Engineer: The site on our target, the bacterial large ribosomal subunit protein uL30, mixes basic and acidic side chains with small nonpolar patches. How does an antibody Fv accommodate both charges while covering the greasy surface between them?

The target sequence is: MAEKKKSKLKITLVKSLIGRPETQRRTVRALGLTRMHQTVEQNDVPQIRGMVNRIRHLVKVEEA

The starting Fv is: VH: EVQLQQSGAELVRPGASVKLSCTASGFTFTSHSVHWVKQRPEQGLEWIGRILPKTGNTRYAPKFQDKATITADTSSNTAYLQLSSLTSEDTAVYYCTRSSKNPIFPLKYWGQGTTLTVSS VL: DIQMTQTTSSLSASLGDRVTISCRASQDISKILNWYQQKPDGTVKLLIYYASDLASGVPSRFSGSGSGTDYSLTISNLEQEDIATYFCQQFFTLPYTFGGGTKLEIK

Here is the predicted structure of the unmutated complex.
């Protein structure tokens, strides 16, 4: 199942949060994204994939 | 434009190994994951695993952990699927696919498939 | 592993019909579900991602719906080119499992 090291996702905020529903803003914040063009790393686990999909239109994602 | 060109059909004997190839064009090979999928008529589609060509990192479905080895050669933009200890259950069509720009999104581009026949 | 079930393995319909193909996951997959079309020649095309989002270049007569464990693909105004086998796939967690497929034939 797991390889030698744990899979990660690099998530970059690429769209403005202005005018977005509060639920989307909370999801962005919970991922650790606080400003435009910031990139965070998160574990590639189902909870994180669910959060990223809710805001898929606001972020760029790379597998790491 | 985006193309995944797979190697030709293979006829091999049980117990042998085979290495199937998937050559990419029309995109930056190291910017996307490449996945392999097995198709048998009665079993449908089975996800085998994927590679990140940039790092060489792989993930496999548990069923294929001891059967399949996925590699990539960034100089030739080619991903490979090696299958070992072949049995009749390995007779199938094998597809390579590429993820969308975001790797958590669907397998958008598919190769034409390679037919593998394992026969005594 | 998450089991994906398409209980209907084949169906026949007439041109112009509306058909619905079902897919059930063994656990909640949070709408991270794709639909693929495989033509008789083996060519595979992405139709729907995230349960309901239409992939670029896919005709609007295709639509997807569902949440939790229950998902469906609907084809309205069936056309000859829609002869194919349709697969769902969860992309929520490894391994990314597929449904068994539903073969669509047109009378």

Analyst: All the structures and binding effects here are computed, and none is measured. Numbering is sequential along each chain, with H: marking the heavy chain, L: the light chain and no prefix the target.

In the starting model, H:R50 forms a salt bridge with E63, and L:D53 forms one with R56. CDR-H3 lies against L9, R49, V52 and the strand from V61 to E63, while CDR-L3 meets P46 and R49. Each step mutates the current lead and is compared with it.

Engineer: What does L:Y50L do in CDR-L2?

Analyst: Computed binding stays about level. Tyrosine rests against N53 and R56 on a target helix, while leucine keeps only R56. Reaching N53 from here seems to add little. The starting design remains the lead.

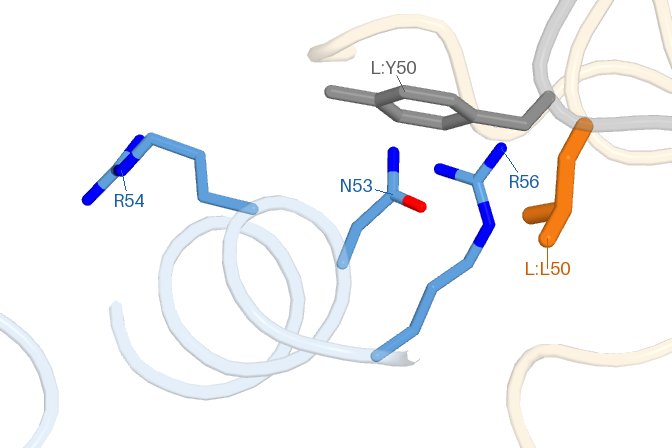
L:Y50L is shown with target N53, R54 and R56, with the old side chain gray, the new one orange and target residues blue. In every panel, a dashed line is a polar contact in that particular model; some don't hold up in repeat predictions, and the text doesn't count them.

Engineer: And H:N57K in CDR-H2?

Analyst: Predicted affinity is essentially unchanged, so asparagine stays. It only grazes E3 and K5, and lysine only grazes A64. The added charge finds no salt bridge at this edge of the site.

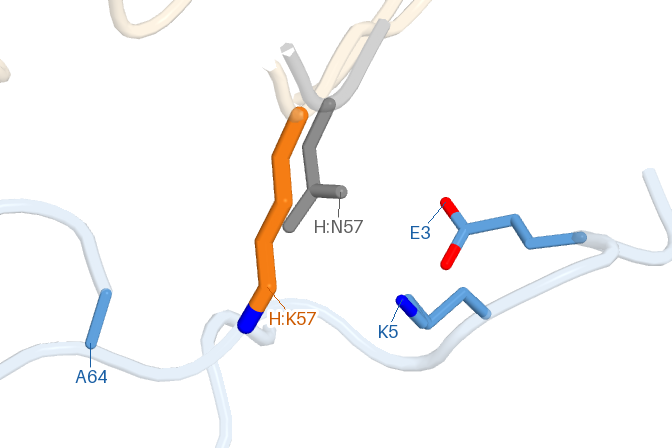
H:N57K is shown with target E3, K5 and A64.

Engineer: How about H:S33N in CDR-H1?

Analyst: It is predicted to weaken binding and is dropped. Serine sits in light contact with E63. With asparagine, the complex cannot be modelled reliably, so crowding by the larger amide is only a guess.

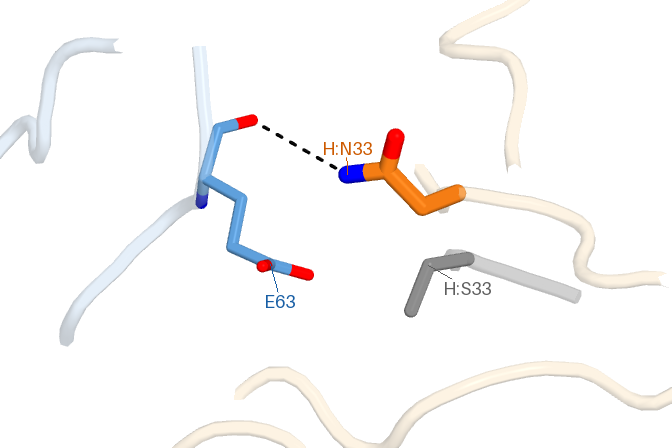
H:S33N is shown with target E63.

Engineer: What happens with H:T58R in CDR-H2?

Analyst: It performs about the same in silico and is not kept. Threonine brushes E3, and arginine makes no lasting contact with the target. An acid in the neighborhood does not guarantee an ion pair.

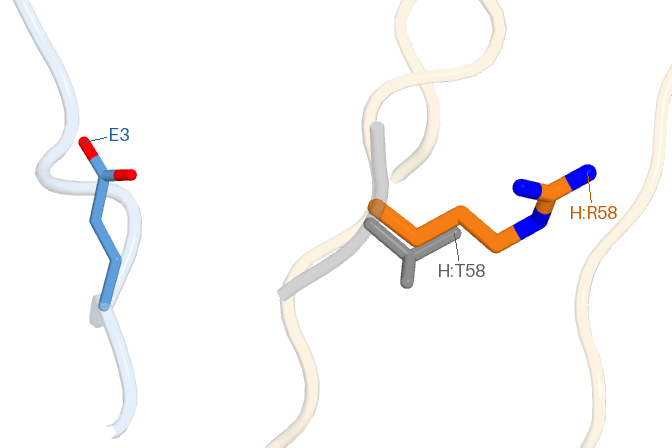
H:T58R is shown with target E3.

Engineer: In the same loop, what about H:L52F?

Analyst: Computed binding hardly moves. Leucine and phenylalanine both lie against E63, so either nonpolar side chain seems able to cover that glutamate. The lead keeps leucine.

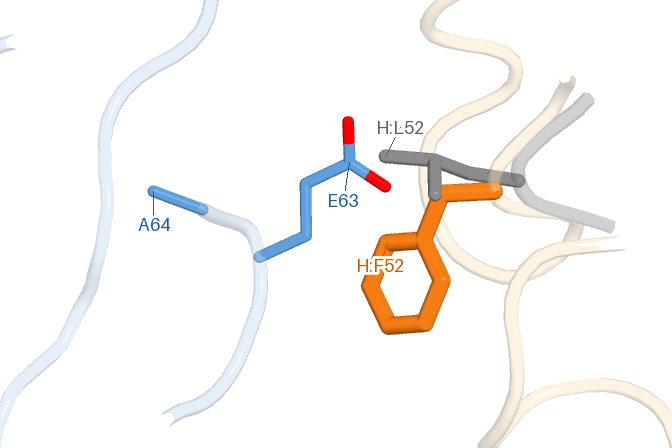
H:L52F is shown with target E63 and A64.

Engineer: What does L:F91S do in CDR-L3?

Analyst: Predicted affinity rises, and this becomes the current lead. Both residues hydrogen-bond to R49 through their backbone, which needs no aromatic ring. The Fv also shifts on the target, so removing the bulk may let it settle more favorably.

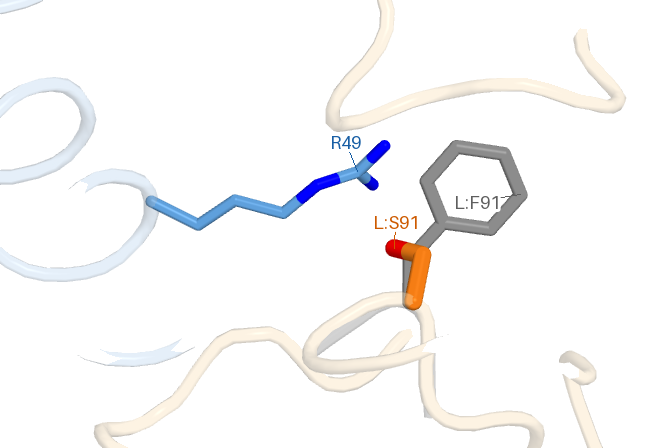
L:F91S is shown with target R49.

Engineer: And L:I32H in CDR-L1?

Analyst: That is expected to hurt, so isoleucine stays. It nestles against R49 and N53, whereas the histidine variant yields no trustworthy binding geometry. A flat, polar ring may be a poor substitute for a branched hydrocarbon, but no new contacts are available to check that.

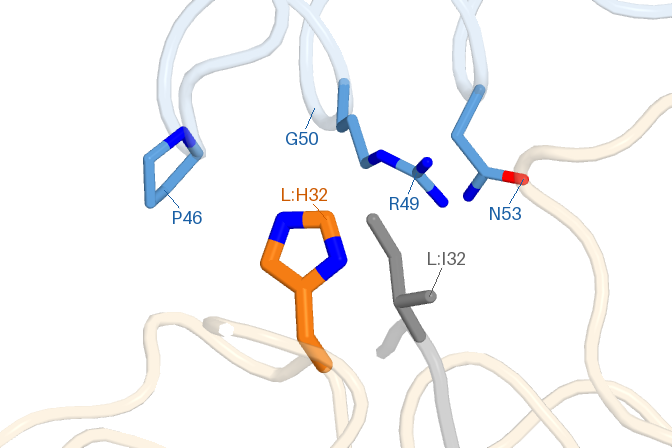
L:I32H is shown with target P46, R49, G50 and N53.

Engineer: How does H:I104P fare in CDR-H3?

Analyst: Computed binding goes up sharply, and the mutation joins L:F91S in the current lead. Isoleucine presses against R49, V52 and N53, while proline only skims R49 and N53. The contacts therefore don't explain the gain. Proline restricts the backbone and, following H:P103, may hold the loop in a useful shape.

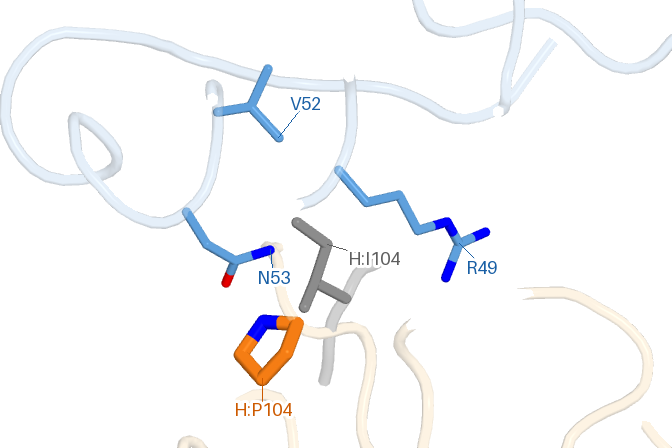
H:I104P is shown with target R49, V52 and N53.

Engineer: Back in CDR-H2, what about H:L52Q?

Analyst: Predicted affinity falls steeply, and leucine is retained. In the current lead it covers E63 and A64, which glutamine hardly reaches. H:R50 also ends up near R49, bringing like charges together. Since phenylalanine was tolerated in the starting design, I infer that this position needs nonpolar bulk more than one exact shape.

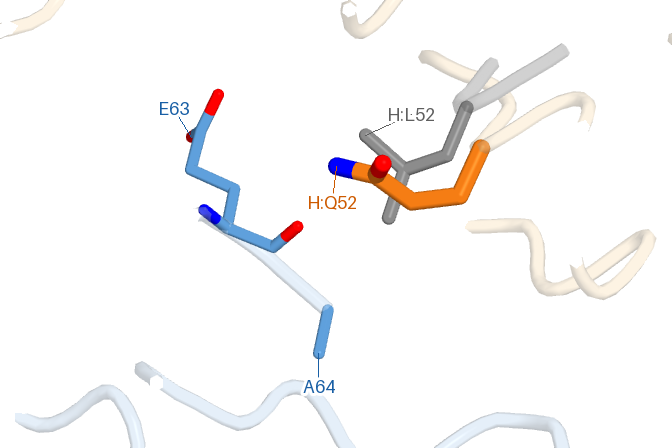
H:L52Q is shown with target E63 and A64.

Engineer: What comes of L:S91R?

Analyst: It is predicted to weaken binding greatly, so serine stays. Serine's backbone hydrogen bond to R49 gives way to an arginine that pairs with E63 but sits close to the positive R49. Meanwhile H:R50 loses its own salt bridge to E63, and L:T93 leaves P46. The new ion pair seems merely to replace an existing one while adding repulsion. Both phenylalanine and arginine trail serine in the predictions, suggesting that small is better here.

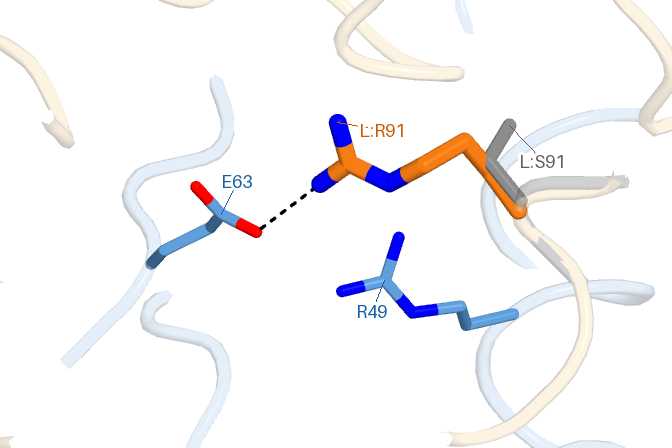
L:S91R is shown with target R49 and E63.

Engineer: And next door, L:F92P?

Analyst: It underperforms by a wide margin in silico and is discarded. Proline still meets P46, as phenylalanine does, but L:T93 loses its contact with P46, and the salt bridge from H:R50 to E63 disappears. Here proline's backbone restriction may distort CDR-L3 and disturb the surrounding interface.

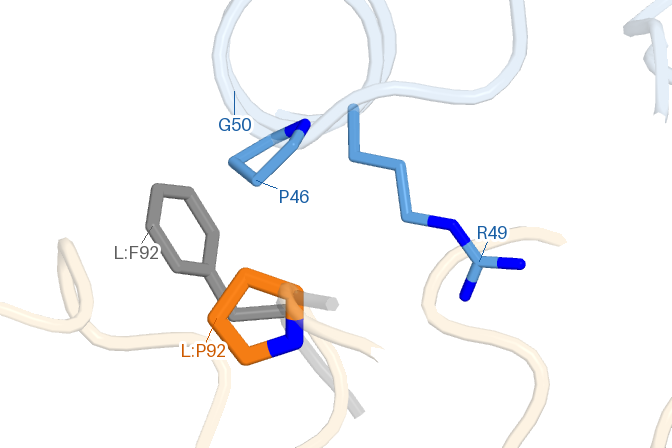
L:F92P is shown with target P46, R49 and G50.

Engineer: What does L:Y96W do, further along CDR-L3?

Analyst: Computed binding goes down, and it is not adopted. Tyrosine hydrogen-bonds to R49, while tryptophan just leans against it. H:F105 also loses contact with L9 and R49, and H:R50 loses its salt bridge to E63. The larger ring apparently cannot reproduce tyrosine's polar contact.

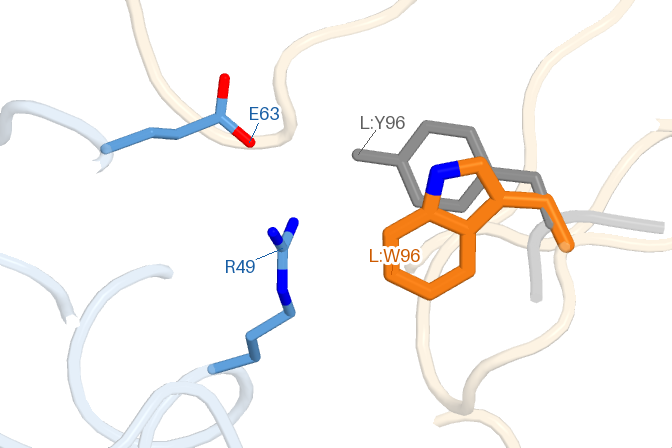
L:Y96W is shown with target R49 and E63.

Engineer: What if it is L:Y96S instead?

Analyst: That is also expected to hurt, so tyrosine remains. Serine has a hydroxyl but makes no persistent target contact, and H:F105 and H:R50 suffer the same losses as with tryptophan. Together, the variants suggest that the position needs a hydroxyl held at tyrosine's reach, with a ring that fits its neighbors.

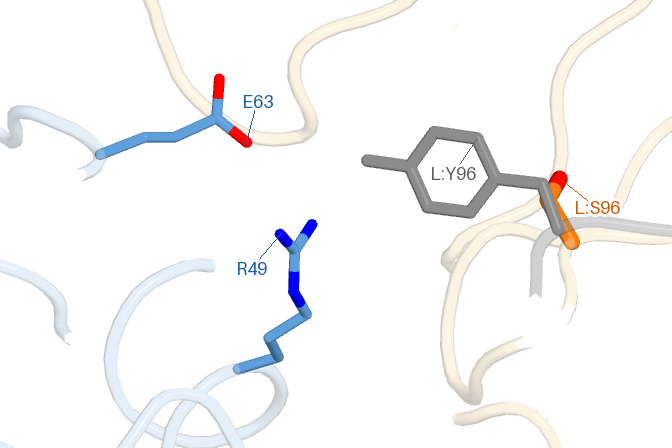
L:Y96S is shown with target R49 and E63.

Engineer: How about L:L94F in the same loop?

Analyst: It outperforms the current lead in silico and is carried forward. Leucine lightly touches S7 and D44, while phenylalanine lightly touches D44, R49 and E63. The ring may fill space near those charged residues without adding a charge, though such faint contacts leave the reason uncertain.

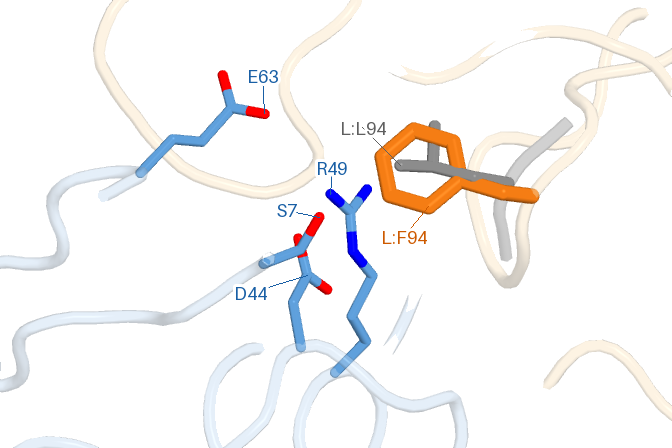
L:L94F is shown with target S7, D44, R49 and E63.

Engineer: What about H:K101S in CDR-H3?

Analyst: Predicted affinity holds about steady, and lysine stays. Either residue makes only glancing contact with V61, and H:P103 picks up V52 in the variant. Lysine's length and charge seem to contribute little.

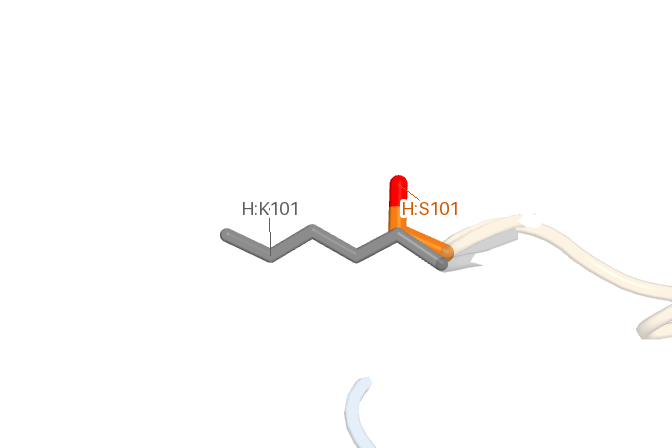
H:K101S is shown with no target residue near enough to draw.

Engineer: And H:P106V, also in CDR-H3?

Analyst: Computed binding drops, so proline is kept. Neither residue has a stable target contact, but the loop's other contacts change. H:K101 now lies against K60 and V61 and makes a backbone-to-backbone hydrogen bond with V61. At the same time H:P103 leaves V61, H:F105 leaves E63, and L:T93 leaves P46. Proline probably acts indirectly, by positioning its neighbors.

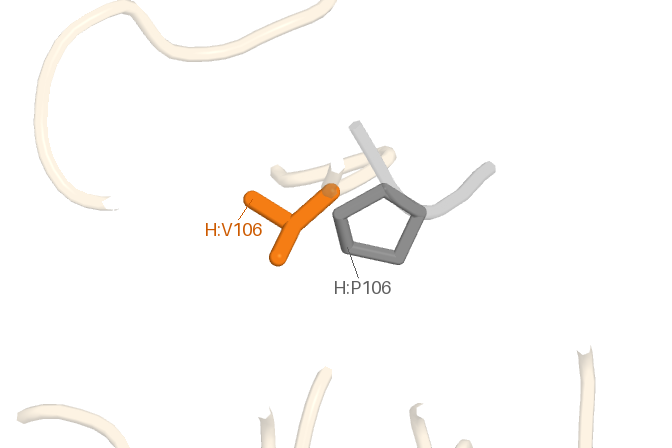
H:P106V is shown with no target residue near enough to draw.

Engineer: What does L:I32L do in CDR-L1?

Analyst: It is predicted to weaken binding and is set aside. Leucine meets R49 and N53 just as isoleucine does, but H:F105 loses R49 while H:P103 gains V52. With histidine also unfavorable in the predictions, isoleucine's particular branching seems to matter, beyond its being nonpolar.

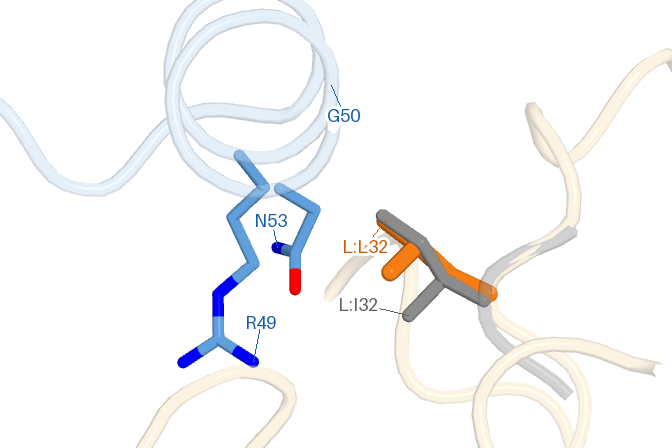
L:I32L is shown with target R49, G50 and N53.

Engineer: Which design comes out best overall?

Analyst: The one carrying L:F91S, H:I104P and L:L94F. Its predicted binding is far stronger than the starting design's, and its interface is modelled with confidence.

Its sequence is: VH: EVQLQQSGAELVRPGASVKLSCTASGFTFTSHSVHWVKQRPEQGLEWIGRILPKTGNTRYAPKFQDKATITADTSSNTAYLQLSSLTSEDTAVYYCTRSSKNPPFPLKYWGQGTTLTVSS VL: DIQMTQTTSSLSASLGDRVTISCRASQDISKILNWYQQKPDGTVKLLIYYASDLASGVPSRFSGSGSGTDYSLTISNLEQEDIATYFCQQSFTFPYTFGGGTKLEIK

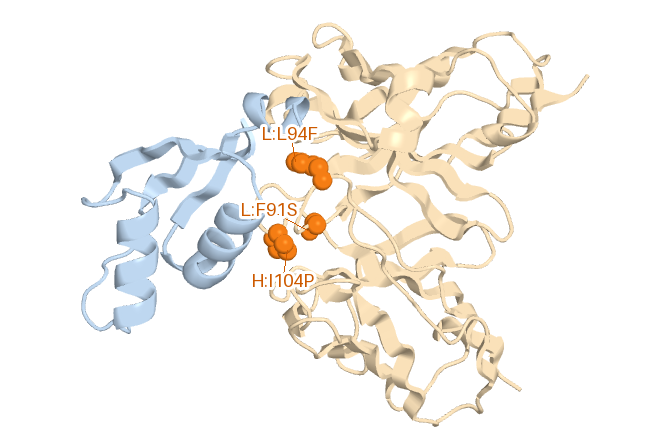
The final complex is shown with the target pale blue, the binder pale orange and the side chains that differ from the start as orange spheres.

Engineer: So what does this target want from a binder?

Analyst: The predictions favor a close, uncharged fit around R49. L:Y96 supplies a hydrogen bond and a ring, L:I32 a branched nonpolar surface that also meets N53, and a small L:S91 a backbone hydrogen bond. The aromatic H:F105 spans L9, R49, V61 and E63, while H:P103 covers V61, and L:F92 and L:T93 cover P46. Prolines at H:104 and H:106 and phenylalanine at L:94 are favored despite little or no direct contact.

At the target's C-terminal end, the predictions favor nonpolar bulk at H:52 against E63 and A64, and a small serine at H:33, which hydrogen-bonds to E63 in the final model. There H:R50 hydrogen-bonds to S7 rather than pairing with E63. H:R59 also bonds to S7 and rests on K4. On the helical side, the acidic L:D53 pairs with R56 beside L:Y50.

The predictions argue against positive charge close to R49, glutamine at H:52, proline at L:92, and even similar-looking replacements for L:I32 or L:Y96. Extra positive charge at H:57 or H:58 brings no computed benefit. They favor judging a mutation by how well the whole interface holds together, since a new contact can come at the cost of existing ones.